# Antibody variants against a KTSC domain-containing protein

Target, a KTSC domain-containing protein: MPDIQSIERIISIEFSDIVEGTEIVHNKLRIFLKENSFVDIWFSEKIKGRYAYHWDRRNIDDKFYRYDNIPHKKWRSIKTYPHHFHNGSSRKEDTKESDISNDIAGVRRFFSFIKKKIEID

Starting antibody Fv, each chain numbered sequentially: VH: QVQLVQSGAEVKKPGASVKVSCKASGYTFTNYPINWVRQAPGQGLEWMGWINTNSNKPNYAQKVQGRVTMTADTSTSTAYMDLRSLRSDDTAVYYCARLTFRNKEWGMDVWGQGTTVTVSS VL: DIVMTQTPLSLSVTPGQPASISCKSSQSLLVGGGDDFLYWYLQKPGQPPQLLIYKASNRASGVPDRFSGSGSGTDFTLKISRVEAEDVGIYYCMQLSVEPDTFGQGTKVEIK

The predicted pose of the binder on its target:
Amino acid sequence: MPDIQSIERIISIEFSDIVEGTEIVHNKLRIFLKENSFVDIWFSEKIKGRYAYHWDRRNIDDKFYRYDNIPHKKWRSIKTYPHHFHNGSSRKEDTKESDISNDIAGVRRFFSFIKKKIEID
Amino acid sequence: QVQLVQSGAEVKKPGASVKVSCKASGYTFTNYPINWVRQAPGQGLEWMGWINTNSNKPNYAQKVQGRVTMTADTSTSTAYMDLRSLRSDDTAVYYCARLTFRNKEWGMDVWGQGTTVTVSS
Amino acid sequence: DIVMTQTPLSLSVTPGQPASISCKSSQSLLVGGGDDFLYWYLQKPGQPPQLLIYKASNRASGVPDRFSGSGSGTDFTLKISRVEAEDVGIYYCMQLSVEPDTFGQGTKVEIK
Repeated sequence: MPDIQSIERIISIEFSDIVEGTEIVHNKLRIFLKENSFVDIWFSEKIKGRYAYHWDRRNIDDKFYRYDNIPHKKWRSIKTYPHHFHNGSSRKEDTKESDISNDIAGVRRFFSFIKKKIEID
Repeated sequence: QVQLVQSGAEVKKPGASVKVSCKASGYTFTNYPINWVRQAPGQGLEWMGWINTNSNKPNYAQKVQGRVTMTADTSTSTAYMDLRSLRSDDTAVYYCARLTFRNKEWGMDVWGQGTTVTVSS
Repeated sequence: DIVMTQTPLSLSVTPGQPASISCKSSQSLLVGGGDDFLYWYLQKPGQPPQLLIYKASNRASGVPDRFSGSGSGTDFTLKISRVEAEDVGIYYCMQLSVEPDTFGQGTKVEIK
């Protein structure tokens, strides 16, 4: 699992066209996007391998987009359990099976999704 | 005021070790990597590596791999560079520099004043 | 590793005249998002390096507008439109696009 400062560098450089800046608070990396939304990347200090990637777009399209591997009872039937994707909901969780990973490839896939979504909208 | 203050000049014999400190103030130390860069007399800048001040994980330049230890002490906001098995060609001014991906000025934005290390028999 | 090659290695300039420094990288510094992570530093005599230009063409805070950066990919240029006495020192390019971070050899600028 890459560390927060390594992720910060990789994302800031590789996705500089959509990234405005970053901030680290404890074990959370916040990435401000030029469109005026943000992404939070969190890794658990207590549970090894536990993570969440949260793109908060509510100020733009009233939705958020989240990848995490937090086990919840309602996600048990999904193929990728505990890994799952919340696709664009601020009012109801819209949970789907996801192509998520807790390594740098997963972070790149999440940001590639973001970049594609911003370009289509 | 953002500042990096380094330890004082050192005179060493070949085969000895030196430990240079770099104390940060005016910002959150764990939010910014610290790079180490050296400059031999009359020569250019040579990158030595960087320390992840959040995880305490170093990344070393190949030329110094095996002879250097870089650490970060979050309780004192101080980065250290320990260079062992000193040779006369290690005579240089050693700089620490903060790496930022914050605000608009991404790069090594703040440098320490330098620490002169002289290795002579 | 990306090799950064500066030319010339030394410049002697009459005050008020322009200066131009070239920096070439061994591979493209242009990464995914379309930015070149190419940086210019000035090291004045007896001082640590100070940031002049970030991301190829952007002046750092407090840097006079006589300094400008240009270029993309592998070829980059720092220009000083009118050299002043305070501009003497060694100029370095540096890249952050691909680890490890690497510097050019430096260009010493002197006043004739």

All structures and binding outcomes here are predictions, untested by experiment.

## VL L96T

What happens when a CDR-L3 leucine becomes a smaller, polar threonine?

Computed binding goes down sharply. VL L96 hydrogen-bonds through its backbone to target R9, but the mutant cannot be placed reliably on the target, so contacts cannot explain the loss. The starting design remains the parent, the baseline for the next mutant.

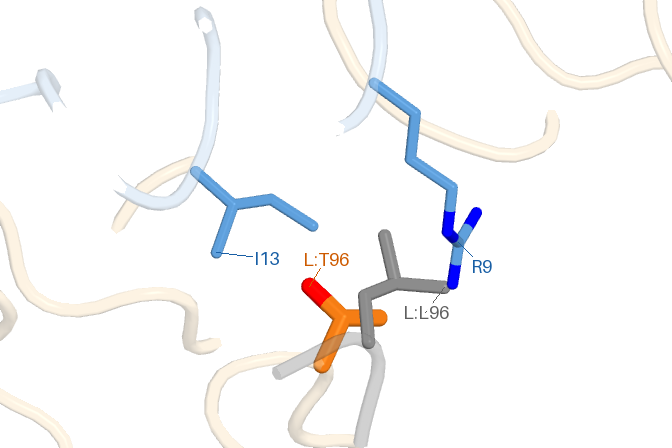
VL L96T with target R9 and I13, showing the old side chain in gray, the new in orange and target residues in blue. The close-ups each come from a single predicted structure, whose polar contacts are dashed; the description keeps to bonds found in a majority of the models.

## VH N31K + N52H

How do lysine in CDR-H1 and histidine in CDR-H2 fare together?

Computed binding holds about level. VH K31 still touches target I24 but loses the hydrogen bond to its backbone. VH H52 keeps the bond to target D3 and extends its packing from Q5 to D3 and S6. Elsewhere, VH F101 loses its backbone bond to target T22. Gains and losses may cancel, and neither change is kept.

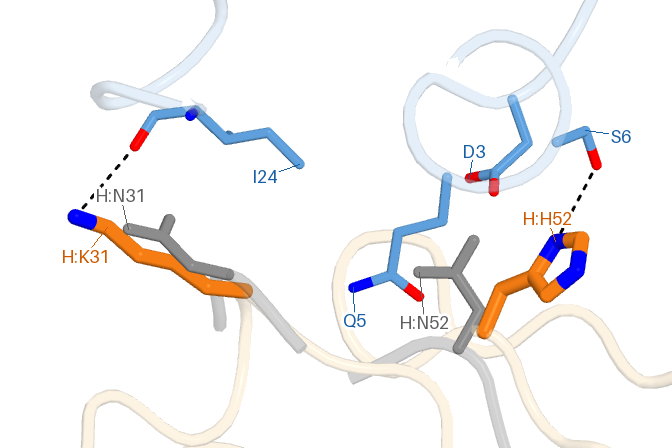
VH N31K + N52H with target D3, Q5, S6 and I24.

## VL G32Q

What does glutamine do in place of this CDR-L1 glycine?

The mutant underperforms in silico. VL G32 only grazes target E14 and K115, and the glutamine version yields no trustworthy pose. The loop may need glycine's flexibility, though the contacts cannot establish that. The parent stays.

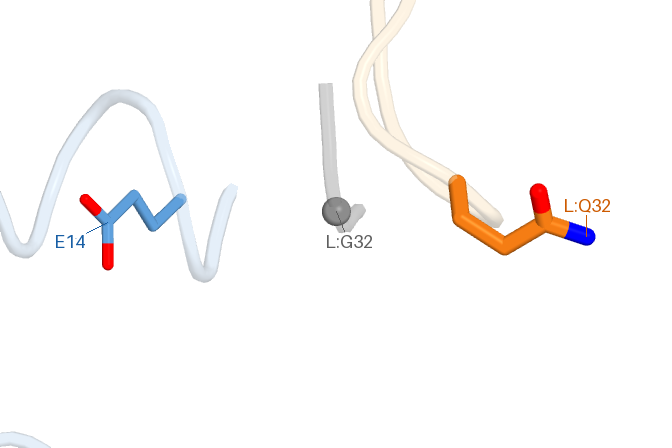
VL G32Q laid onto the parent's pose, with target E14.

## VH N52S

What follows from shortening this CDR-H2 asparagine to serine?

Computed binding goes up substantially. VH S52 preserves the hydrogen bond to target D3 and the packing against Q5, and adds a bond to Q5. VH W50 now rests against target Q5 and S6, while VL V31 gains a backbone bond to target S16. A small polar side chain may let the target helix settle closer than asparagine or histidine allows. This mutant becomes the parent.

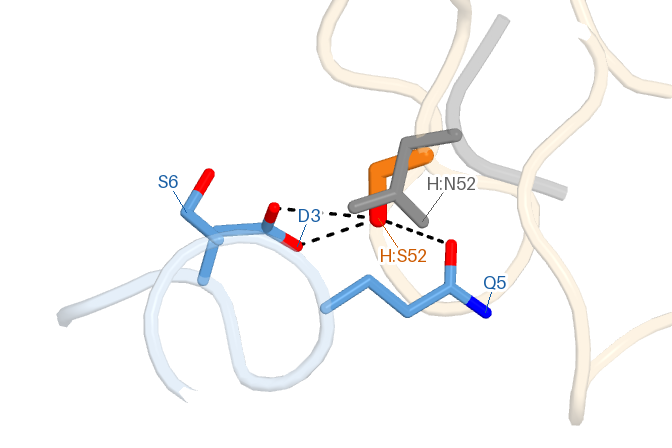
VH N52S with target D3, Q5 and S6.

## VH P33Y

How does tyrosine compare with proline in CDR-H1?

It underperforms badly in silico. VH Y33 retains proline's contact with target Q5 and adds hydrogen bonds to the Q5 backbone and to E8. However, VH T30 loses its backbone bond to target Q5, and VH W50 leaves target Q5 and S6. The bulky ring, or the loss of proline's rigidity, probably disturbs the fit more than the new contacts can repay. Proline stays.

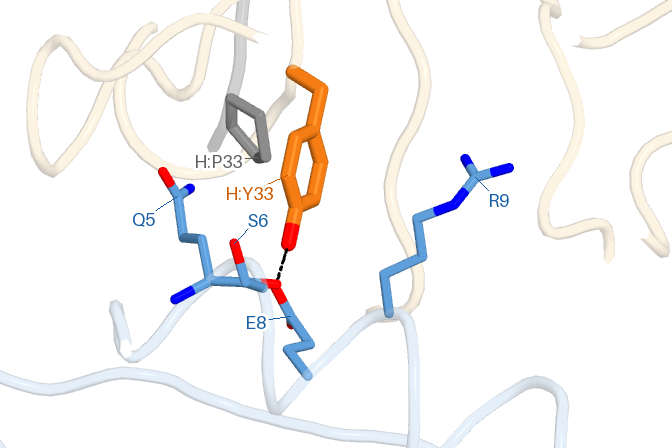
VH P33Y with target Q5, S6, E8 and R9.

## VL V31K

What if a CDR-L1 valine becomes a positively charged lysine?

Computed binding hardly moves. VL K31 still lies against target I13, plausibly using its hydrocarbon stem, but gives up valine's contact with target E14 and backbone bond to S16. The salt bridge from VH K104 to target E20 and the backbone bond from VL D35 to target S16 also disappear. The contacts do not explain why this costs so little. The parent is unchanged.

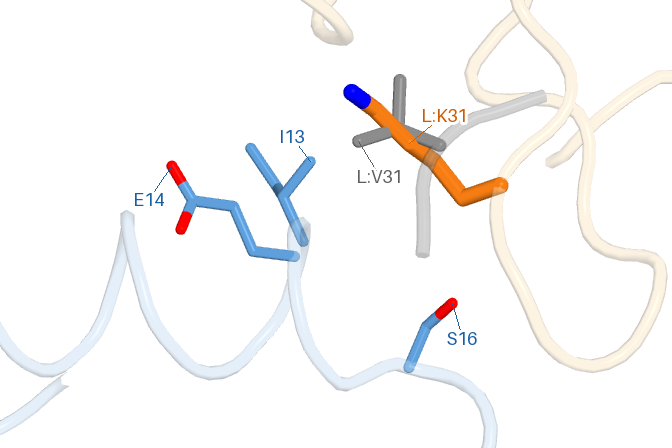
VL V31K with target I13, E14 and S16.

## VL G34I

How does CDR-L1 respond to a branched isoleucine replacing glycine?

Computed binding goes down. VL G34 makes a backbone hydrogen bond to target S16, whereas isoleucine leans on target D17. VL V31 and D35 also lose their backbone bonds to target S16, suggesting that glycine permits a loop shape that isoleucine resists. The change is dropped.

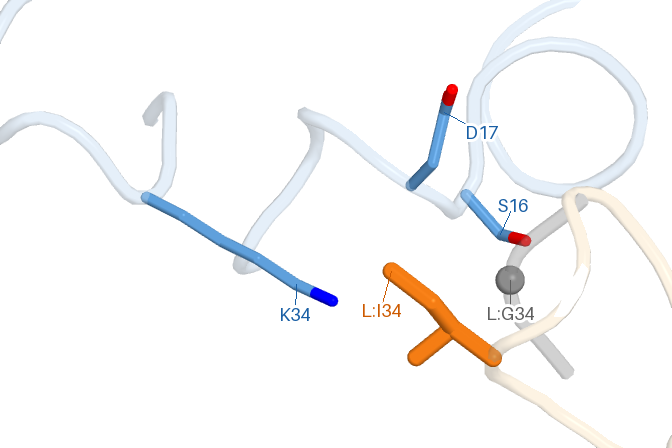
VL G34I with target S16, D17 and K34.

## VH N31Y

What does an aromatic ring do at this CDR-H1 position?

The mutant roughly ties the parent in silico. Where asparagine only brushes the target, VH Y31 lies against target I24 and V25 and hydrogen-bonds to the H26 backbone. VH F101 gains a backbone bond to target T22, while VL L96 loses its bond to target R9. The broader contact brings no clear predicted benefit, so asparagine stays.

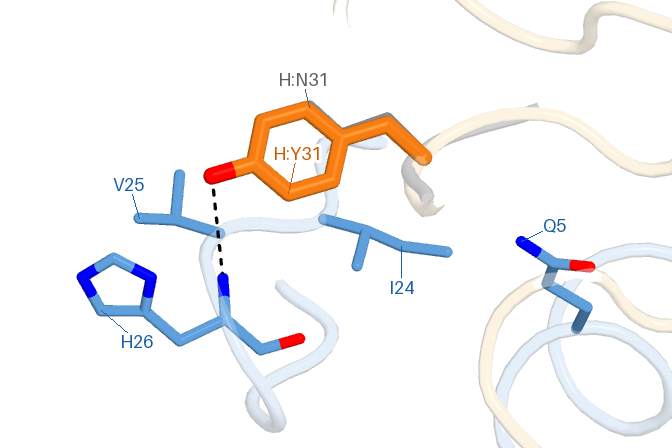
VH N31Y with target Q5, I24, V25 and H26.

## VH S55R

What comes of exchanging a CDR-H2 serine for arginine?

Computed binding is essentially unchanged. VH S55 hydrogen-bonds to target D3, while arginine packs against target M1 and D3 without forming a salt bridge, despite its suitable charge. The trade appears even, and the parent stands.

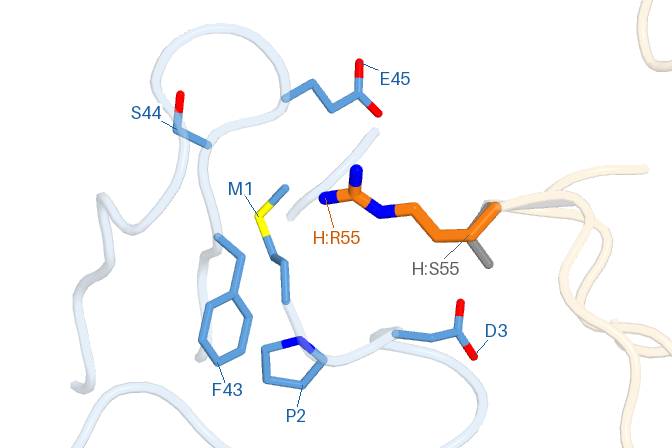
VH S55R with target M1, P2, D3, F43, S44 and E45.

## VH N103P + VL V31K

What happens when proline in CDR-H3 accompanies lysine in CDR-L1?

The pair outperforms the parent in silico. VH N103 has no lasting target contact, but proline nestles against target E20, G21 and F32. VH W106 gains a bond to the target E20 backbone and contact with G21, and VH F101 bonds backbone to backbone with target T22. VL K31 retains the contact with target I13 and the bond to S16.

Because VL V31K alone is neutral on the same parent, proline is the likelier contributor, perhaps by stiffening the loop, although the changes may cooperate. Both are carried forward.

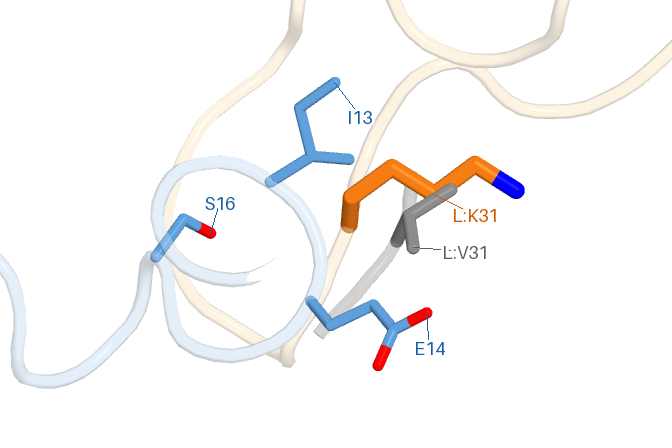
VL V31K with target I13, E14 and S16.

## VL P100Q

What is the effect of turning a CDR-L3 proline into glutamine?

Computed binding goes up. VL P100 makes no consistent target contact, and glutamine only skims target R9. Its neighbours do more: VL S97 and V98 gain backbone bonds to target R9, and VL L96 meets target I13, although VL E99 loses its salt bridge to target R9. Removing proline may free the backbone to gather around that arginine. This mutant is the new parent.

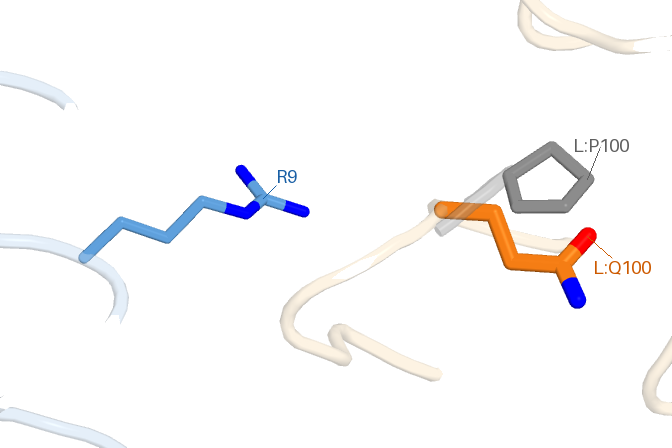
VL P100Q with target R9.

## VH F101H

How does histidine perform in place of phenylalanine in CDR-H3?

Computed binding goes down steeply. VH F101 covers target E8, R9 and S12 and bonds to the T22 backbone. Histidine engages only target E8, through packing and a hydrogen bond. VH R102 also loses its salt bridge to target E23, and VH P103 its contact with target F32. A smaller, more polar ring seems unable to anchor the loop between helix and strand. Phenylalanine stays.

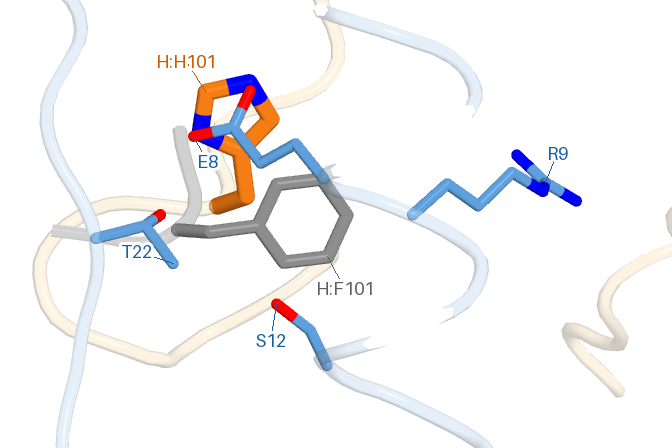
VH F101H with target E8, R9, S12 and T22.

## VH N54S

What does serine do in place of another CDR-H2 asparagine?

Mutant and parent perform about equally in silico. VH N54 touches target I4 and Q5, while serine reaches only Q5, suggesting that the I4 contact matters little. The change is not kept.

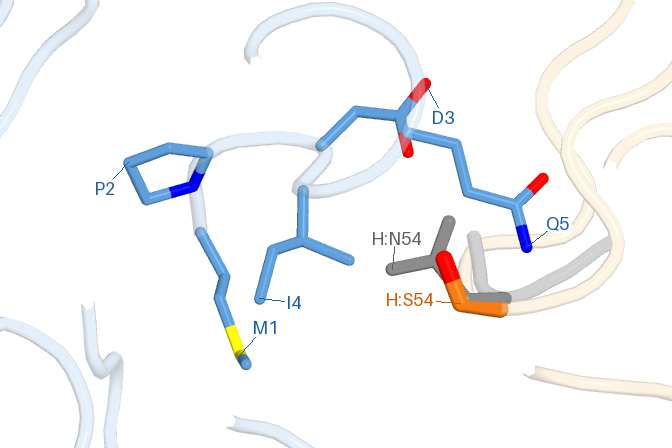
VH N54S with target M1, P2, D3, I4 and Q5.

## VH N31Y + F101W

How do tyrosine in CDR-H1 and tryptophan in CDR-H3 work together?

Computed binding stays about the same. VH Y31 trades asparagine's bond to the target I24 backbone for a bond to the H26 backbone, and spreads across I24, V25 and H26. VH W101 preserves phenylalanine's contacts and also reaches target I13. The larger rings appear tolerated together, but neither is adopted.

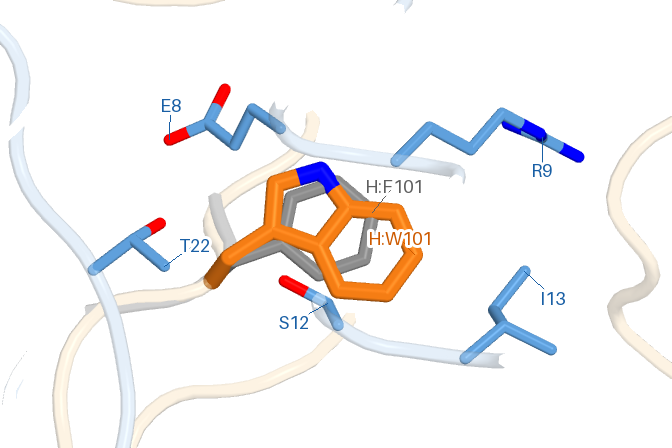
VH F101W with target E8, R9, S12, I13 and T22.

## VH N52S + N103P with VL V31K + P100Q

Which design ranks highest overall?

The one carrying these four changes, which far outperforms the starting design in silico and has a confidently predicted interface.

Its sequence: VH: QVQLVQSGAEVKKPGASVKVSCKASGYTFTNYPINWVRQAPGQGLEWMGWISTNSNKPNYAQKVQGRVTMTADTSTSTAYMDLRSLRSDDTAVYYCARLTFRPKEWGMDVWGQGTTVTVSS VL: DIVMTQTPLSLSVTPGQPASISCKSSQSLLKGGGDDFLYWYLQKPGQPPQLLIYKASNRASGVPDRFSGSGSGTDFTLKISRVEAEDVGIYYCMQLSVEQDTFGQGTKVEIK

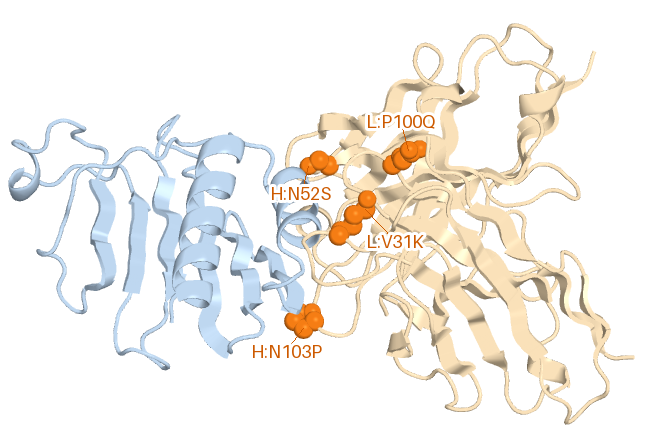
The final complex, with the target pale blue, the antibody pale orange and side chains differing from the start as orange spheres.

## What does this target want from a binder?

Around target D3, Q5 and S6, the predictions favor compact residues: serine at VH 52 for hydrogen bonding and proline at VH 33, with VH W50 lying against the helix. Between that helix and the target strand beginning at E20, they favor a large hydrophobic ring at VH 101 and proline at VH 103, supported by VH W106 and the salt bridge from VH R102 to target E23.

At target R9, the modelled preference is for CDR-L3 backbone bonds and an acidic VL D101, with leucine at VL 96 and glutamine at VL 100. Near target I13 and S16, it is for a CDR-L1 that keeps VL G32 and G34. VH 31, 54 and 55 and VL 31 tolerate the alternatives tried.

The predictions argue against tyrosine at VH 33, histidine at VH 101, threonine at VL 96 and bulky replacements for those glycines. Throughout, they favor side chains that leave the surrounding loop well seated, since extra contacts at the changed residue do not by themselves raise computed binding.